Fitting a minibinder to a Streptomyces RapZ C-terminal domain-containing protein

How can one small protein complement a strand edge, a run of loop and a helix that mixes charged with greasy side chains? Each polar group it covers gives up water and needs a new partner, while nonpolar surfaces need matching shapes. This is the problem posed by a site on the target, a RapZ C-terminal domain-containing protein from Streptomyces.

Target sequence: MGFPDSVSPFPRVRVESFSLTREIPESGTGCLLLDLRETGLFDSDARDDLRGRNGKDTEVFQYVLSSPTAYAVLERTCDQVQPLITCNTRWQLPVRILIGDERGRTRSVVIADMLTDILNARGITAECLHHHLGASS

Starting binder, 77 residues: MFRVRVGDPEDELKIGFYFTGETLEEVFESIDENLEAIREYKRKYPDLGKLIITITDADAEDFEIVYEVDDEGYRRR

A model of the two together, with the target as the first chain:
Amino acid sequence: MGFPDSVSPFPRVRVESFSLTREIPESGTGCLLLDLRETGLFDSDARDDLRGRNGKDTEVFQYVLSSPTAYAVLERTCDQVQPLITCNTRWQLPVRILIGDERGRTRSVVIADMLTDILNARGITAECLHHHLGASS
Amino acid sequence: MFRVRVGDPEDELKIGFYFTGETLEEVFESIDENLEAIREYKRKYPDLGKLIITITDADAEDFEIVYEVDDEGYRRR
């Protein structure tokens, strides 16, 4: 949407998945960066029956979230974003959470979607953007 | 473009604050605006080591400035 039609409230948080093999998205101020490659999250591309499927697939989603570290990643991120929301002096711009894995199609997508759901369930308006999901690159 | 990362280098979860800016003035303004959030996070997770601010330049391979977050703000290392 363009600038002239900003009649809806902006989200307080924007959660963005991306590929760490590409340039990290520019952030400005009020941002978190998560590098999921070394966090112990299960990699669905390493499992034959899930290879090639992306983080929108229910089985991939469930597999990644079953990782022992998934809850810690989600909880720590929520705790870290809360003070950014409180201290943000640029109230017209959302706090951004940039979530990367190698290809930006699986673990980062799953974590970004789940984090967005958690934030909204806690009353923090959040939207999600997947930079490198599927054919949209 | 300048990139800033703030976090504990020993943190296994690789979660950190991240800012960008076209100038160092913009970068320091961003750090100052978010310093309270950085300190509040450290207080919530006291088991984290010292939080380190690392400033790099995407266009200059050898550019690096490092600060340590402390109780009064941050100081050069």

All structures and binding effects here are inferred by computation, not measured.

At the start, the binder's second strand pairs with target C31 and L33, and its first helix lies against the target helix running through R76, Q80 and L84. Each step edits the parent sequence, meaning the best design so far. Residues belong to the binder unless labelled as the target's.

Q: Can L35M be made without losing binding?

A: Yes, binding is predicted to improve. Neither leucine nor methionine at this first-helix position keeps contact with the target. Elsewhere, I15 gains a backbone hydrogen bond to target R76 and T20 loses its bonds to target G28, but the contacts offer no clear explanation. L35M joins the parent sequence.

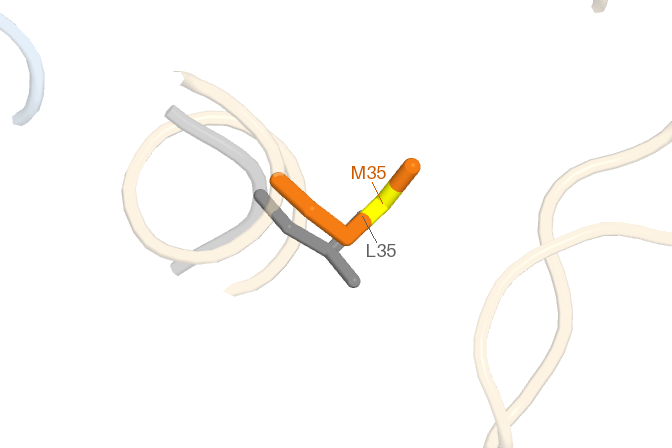
L35M is shown with the old side chain gray and the new one orange; target residues, blue in close-ups, are too distant to appear here. Each close-up shows one of several predicted models, with close polar atoms joined by dashes; a bond that most other predictions lack is treated as absent in the text.

Q: Are L13D, T20S and I52N together bad news for binding?

A: Yes, predicted binding falls. In the loop before the second strand, L13 rests against target A72 and R76; aspartate forms a salt bridge with the arginine but leaves the alanine. S20 still hydrogen-bonds to target S27, and position 52, in the third strand, makes no lasting contact. Lost nonpolar contact may matter, though no edit is isolated. None is kept.

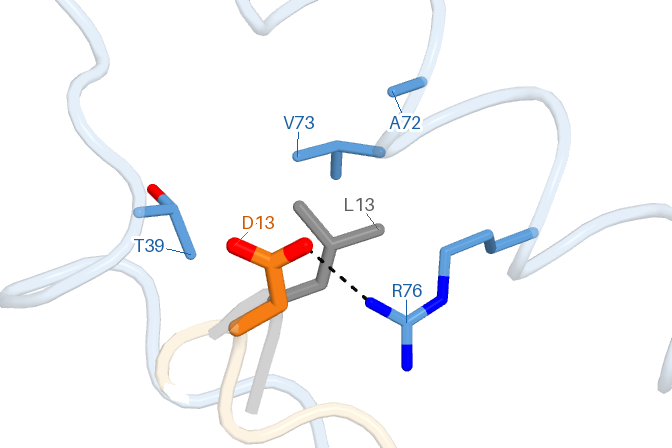
L13D is shown with target T39, A72, V73 and R76.

Q: Does combining L13W, I15Y and Y41G strengthen, weaken or preserve binding?

A: It weakens it greatly, by this prediction. W13 touches more of the target, and Y15 adds hydrogen bonds to target V73 and T77. However, glycine removes the helix residue Y41's hydrogen bonds to target R76 and Q80, and K14 loses its backbone pairing with target D35. The added contacts apparently cannot cover these losses, and the parent sequence stands.

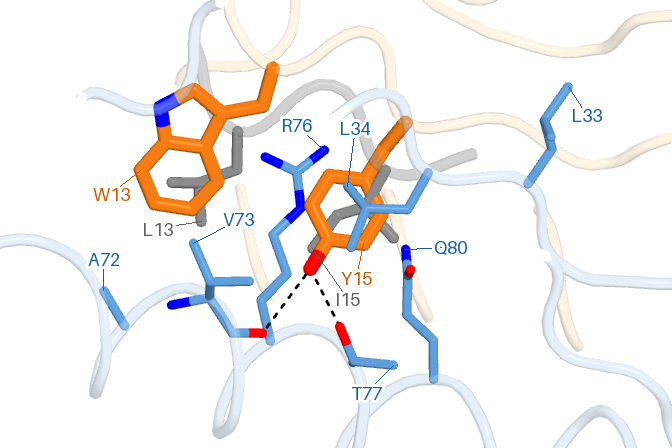
I15Y and L13W are shown with target L34, A72, V73, R76 and T77.

Q: What is the binding consequence of G16I, Y18D and N34Q?

A: Sharply reduced predicted binding, with no reliable placement of the binder. In the parent sequence, G16 pairs with the backbone of target L33, N34 grazes target G30 and L84, and Y18 nestles among target I24, C31, L33 and L98. A short, charged aspartate plausibly suits that greasy patch poorly, but the other edits may contribute. All are dropped.

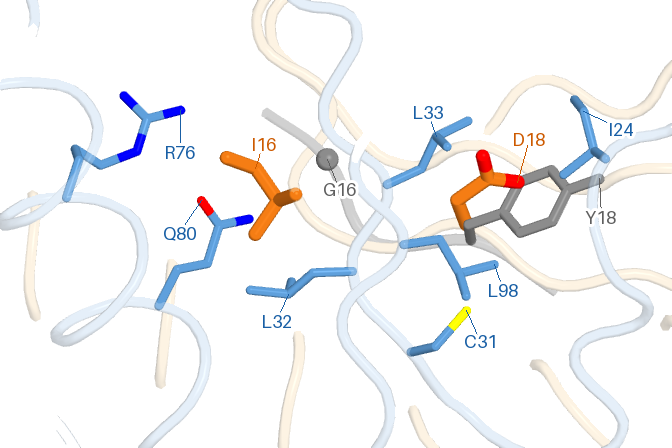
Y18D and G16I are laid onto the parent's pose, near target I24, C31, L33 and L98.

Q: Does the L13K variant bind more or less tightly than the parent sequence?

A: Less tightly, as modelled. Lysine gives up leucine's contacts with target A72 and R76 and only brushes target D35. Its positive charge may be unwelcome beside the arginine. L13 stays.

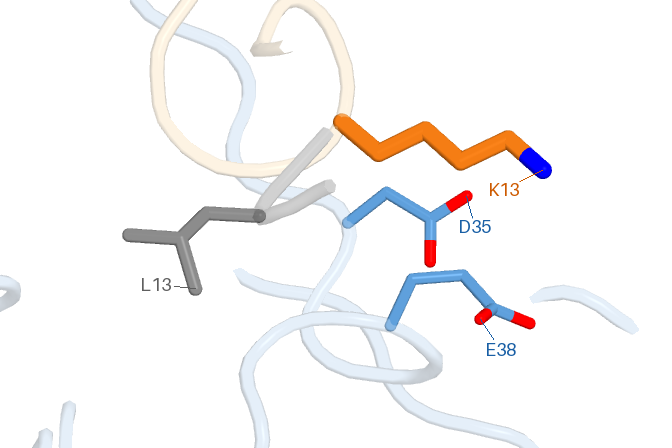
L13K is shown near target D35 and E38, with the old binder laid onto the new pose.

Q: After E12A, G16H and E33Q, does binding go down?

A: No, it is predicted to rise. Loop position 12 still only skims target E38 and T39, and H16 keeps glycine's backbone bond to target L33. In the helix, Q33 loses the salt bridge to target R90, while elsewhere M1 meets target E26 and Y45 meets target R76. No single cause emerges, and all three edits carry forward.

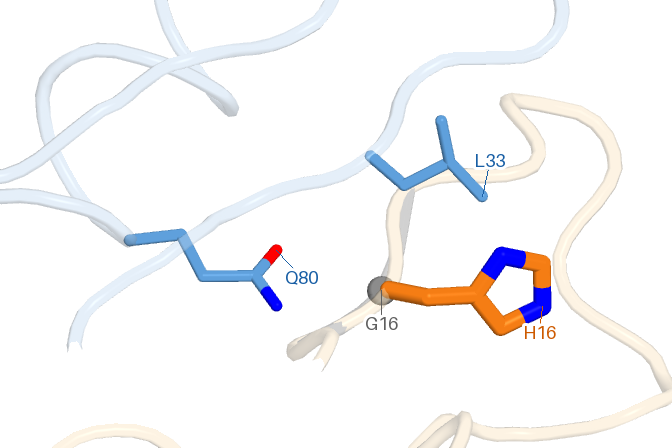
G16H is shown with target L33 and Q80.

Q: Can H16I, Y18D and Y45H be introduced at no cost to binding?

A: No, a large drop is expected. The binder has no dependable pose, so its new contacts are unknown. The edits remove the Y18 ring from its nonpolar patch, alter the paired strand at 16, and replace the loop tyrosine that hydrogen-bonds to target D79. Their effects cannot be separated, and none is retained.

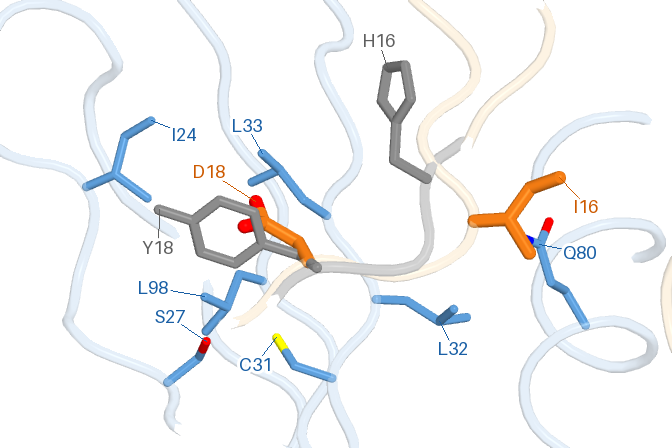
Y18D and H16I are overlaid on the parent's pose beside target I24, C31, L33 and L98.

Q: Is it bad news for binding if H16I and Y18D come with T20S instead?

A: Yes, very bad news in the prediction, again without a settled pose. T20 bonds to the backbone of target G28 in the parent sequence, and serine could do so in an earlier variant. Suspicion therefore falls on the recurring pair, I16 and D18. The parent sequence is unchanged.

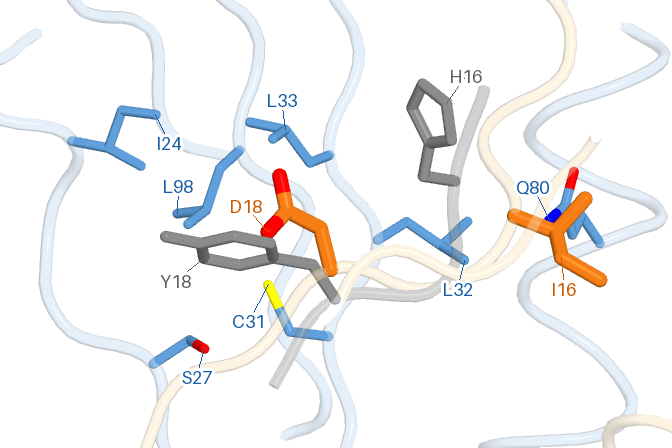
Y18D and H16I from this variant are placed on the parent's pose near target I24, S27, L33 and L98.

Q: What is the best estimate for V6T, Q33E and I52L: stronger, weaker or unchanged binding?

A: Stronger, as computed. Where Q33 merely grazes target T29, glutamate restores the salt bridge to target R90. Strand positions 6 and 52 stay out of steady contact. The charge pair is an appealing explanation, although effects within the binder's fold could also count. All three edits are adopted.

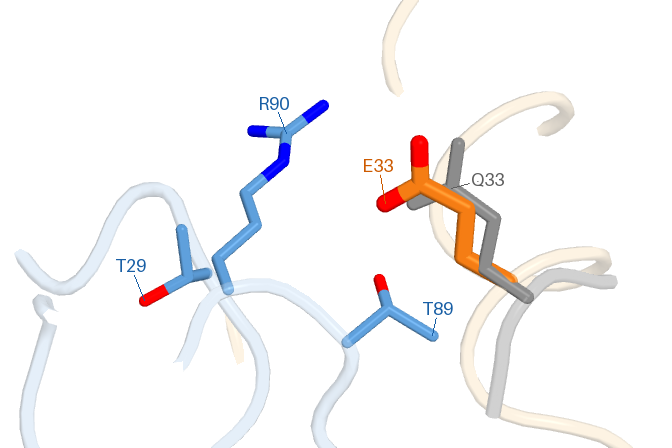
Q33E is shown with target T29, T89 and R90.

Q: In brief, what does Y41Q do to binding?

A: It greatly reduces predicted binding. Glutamine keeps the hydrogen bond to target Q80 but loses the one to target R76, and E36 and A37 part from target C87. Tyrosine's reach and rigid ring probably help seat the helix in a way a flexible amide cannot. Y41 remains.

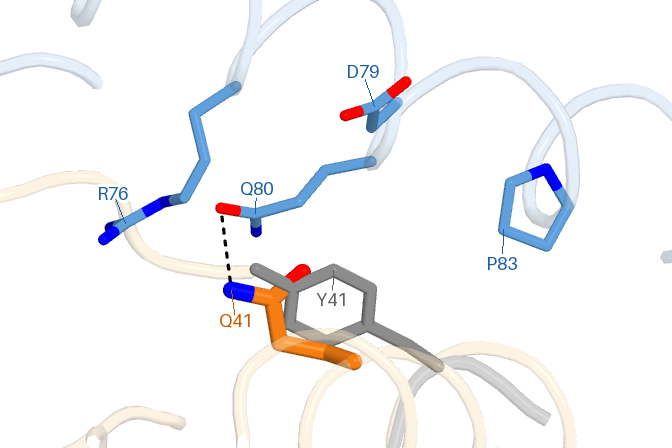
Y41Q is shown with target R76, D79, Q80 and P83.

Q: With A12T, I15F and T20R, is the target held more or less tightly?

A: Less tightly, according to the prediction. T12 stays peripheral, and F15 adds target L32 and T77 to isoleucine's contacts. R20 leans on target E26 but gives up threonine's hydrogen bond to the backbone of target G28. That loss, or the bulk at 15, may outweigh the extra contact. The edits are discarded.

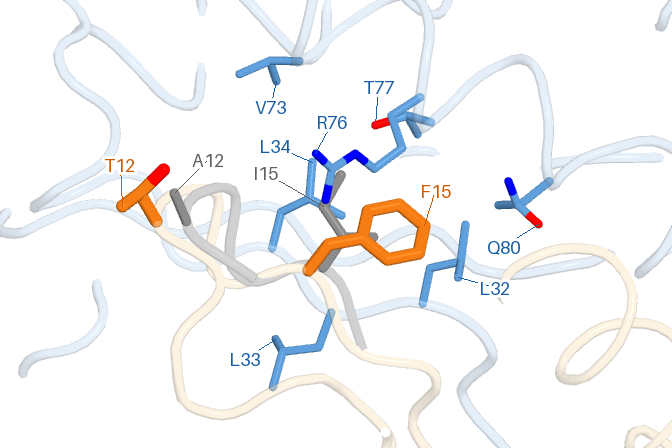
I15F and A12T are shown with target L32, L34, R76, T77 and Q80.

Q: Does binding fall after E33K?

A: Yes, it is expected to fall. The salt bridge to target R90 disappears, and lysine scarcely reaches target C87. Glutamine appears here in an improved variant, so the cost may reflect bringing a positive charge toward arginine as much as losing the bridge. E33 is kept.

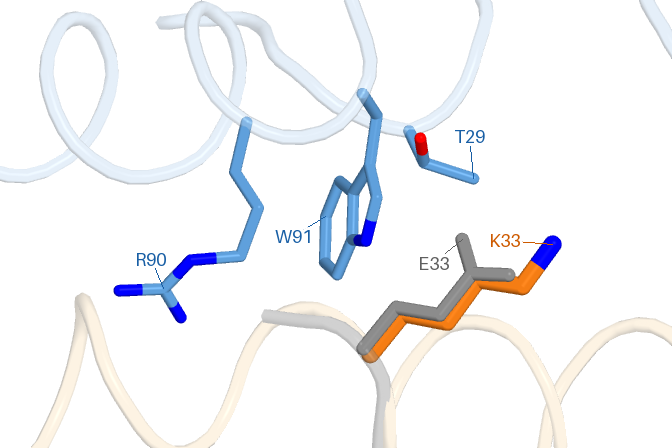
E33K is shown with target T29, R90 and W91.

Q: Can A37W be made without sacrificing binding?

A: No, modelled binding drops steeply. Tryptophan touches target P83, L84 and C87 just as alanine does, but I15 and F17 lose target Q80, and F17 also loses target L32. The large ring seems to wedge between the helices and disturb the neighbouring strand. Alanine stays.

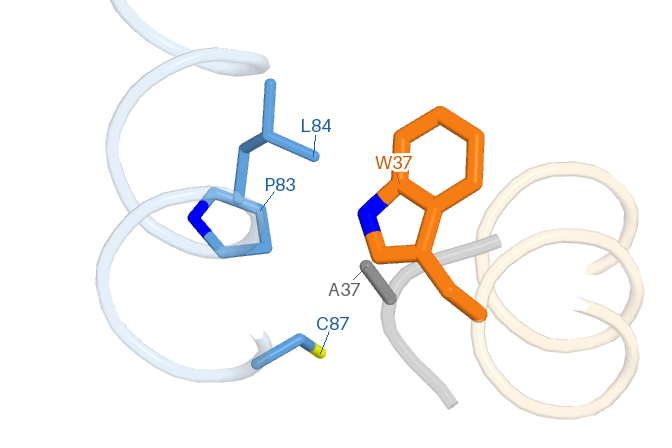
A37W is shown with target P83, L84 and C87.

Q: Is L13D on its own bad news for binding?

A: Yes, the predicted loss is large. Aspartate again gains a salt bridge to target R76 and abandons target A72, while Y41 loses its hydrogen bond to target Q80. The ion pair probably does not repay the cost of shedding water and losing leucine's nonpolar fit. The edit is rejected.

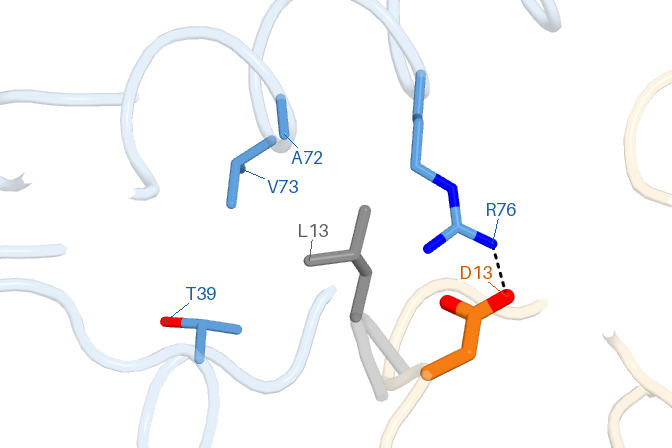
The lone L13D edit is shown with target T39, A72, V73 and R76.

Q: Do I15F, Y18D and F19L strengthen, weaken or preserve binding?

A: They weaken it severely in the calculation, leaving no trustworthy pose. All sit on the second strand, where I15 touches target L34, R76 and Q80, and F19 touches target T29 and G30. Position 16 is untouched this time, so Y18D is the common thread among the unplaced variants, though it is not tested alone. Nothing carries forward.

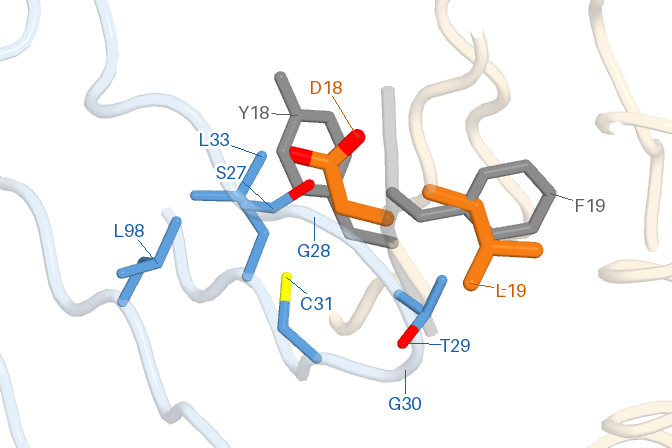
Y18D and F19L are laid onto the parent's pose near target T29, G30, C31, L33 and L98.

Q: What follows for binding from K14R, E36V and A37D?

A: Much reduced binding is predicted. In the loop, R14 keeps its backbone bond to target D35 and adds a salt bridge there, but approaches the positive target R37. V36 loses target C87, and D37 retains only target L84 of alanine's partners. A charge against that nonpolar helix face is a plausible culprit, though not an isolated one. The parent sequence stands.

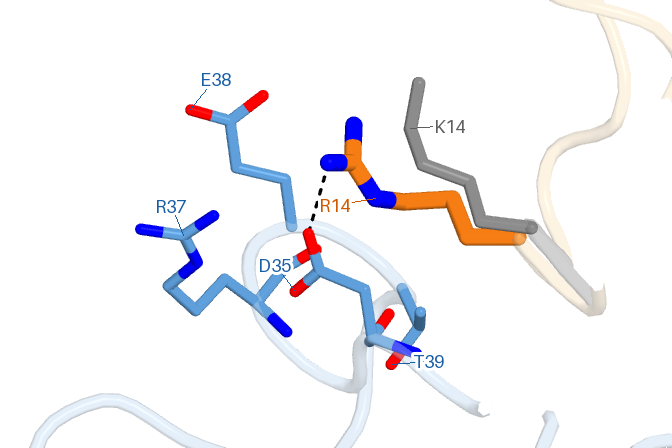
K14R is shown with target D35, R37, E38 and T39.

Q: Is binding tighter or looser with L13P?

A: Far looser, as modelled. Proline touches target V73 and R76 but leaves target A72, and K14 loses its backbone bond to target D35. Proline's constrained ring likely bends the loop out of register, so being nonpolar is not enough. Leucine is retained.

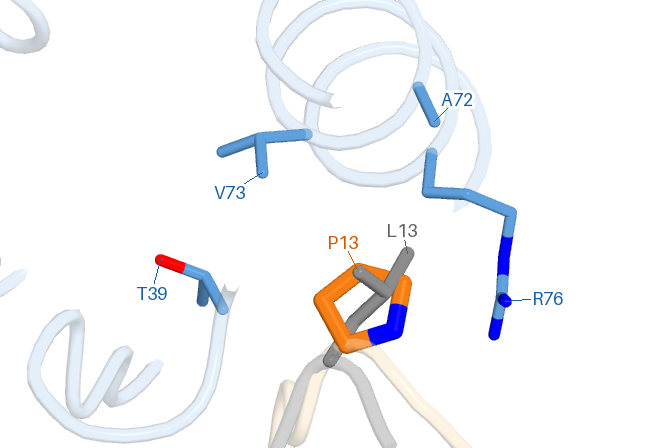
L13P is shown with target T39, A72, V73 and R76.

Q: Does N34E lower binding?

A: No, predicted binding rises. Asparagine hardly reaches target G30 and L84, whereas glutamate lies against target T29 and L84 and hydrogen-bonds to the backbone of target G30. Its extra length probably brings an acceptor within range. Nearby contacts rearrange too, with Y18 gaining a bond to the backbone of target P25. N34E is kept.

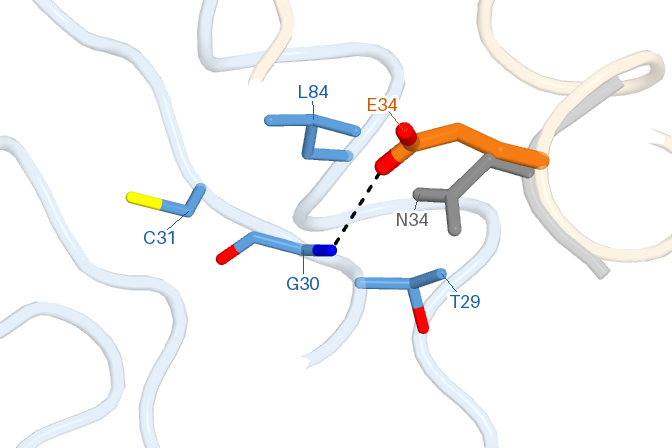
N34E is shown with target T29, G30, C31 and L84.

The best design overall carries V6T, E12A, G16H, N34E, L35M and I52L. It has a confidently modelled interface and is predicted to bind far better than the start.

Final sequence: MFRVRTGDPEDALKIHFYFTGETLEEVFESIDEEMEAIREYKRKYPDLGKLLITITDADAEDFEIVYEVDDEGYRRR

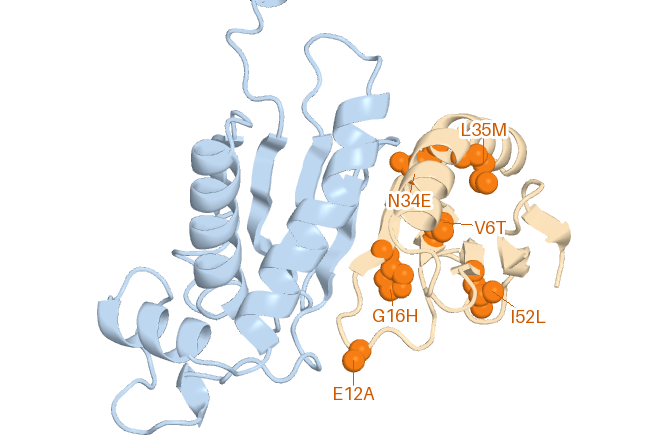
The final complex shows the target in pale blue and the binder in pale orange, with side chains that differ from the start as orange spheres.

For this target, the predictions favor a strand paired with target C31 and L33, carrying nonpolar I15 and F17 and, most likely, an aromatic ring at 18. Leucine suits position 13, against target A72 and R76. On the helix, they favor a small alanine at 37, a tyrosine at 41 that reaches target R76 and Q80, and a glutamate at 34 that reaches the target's loop backbone. Glutamate is also preferred to lysine at 33, although its final partner is target T29 rather than target R90.

They disfavor charge or proline at 13, bulk at 37 and shortening Y41, and, from combined edits only, aspartate at 18 or 37. An added contact or salt bridge seems a poor bargain when it disturbs the backbone pairing or the close fit between the helices.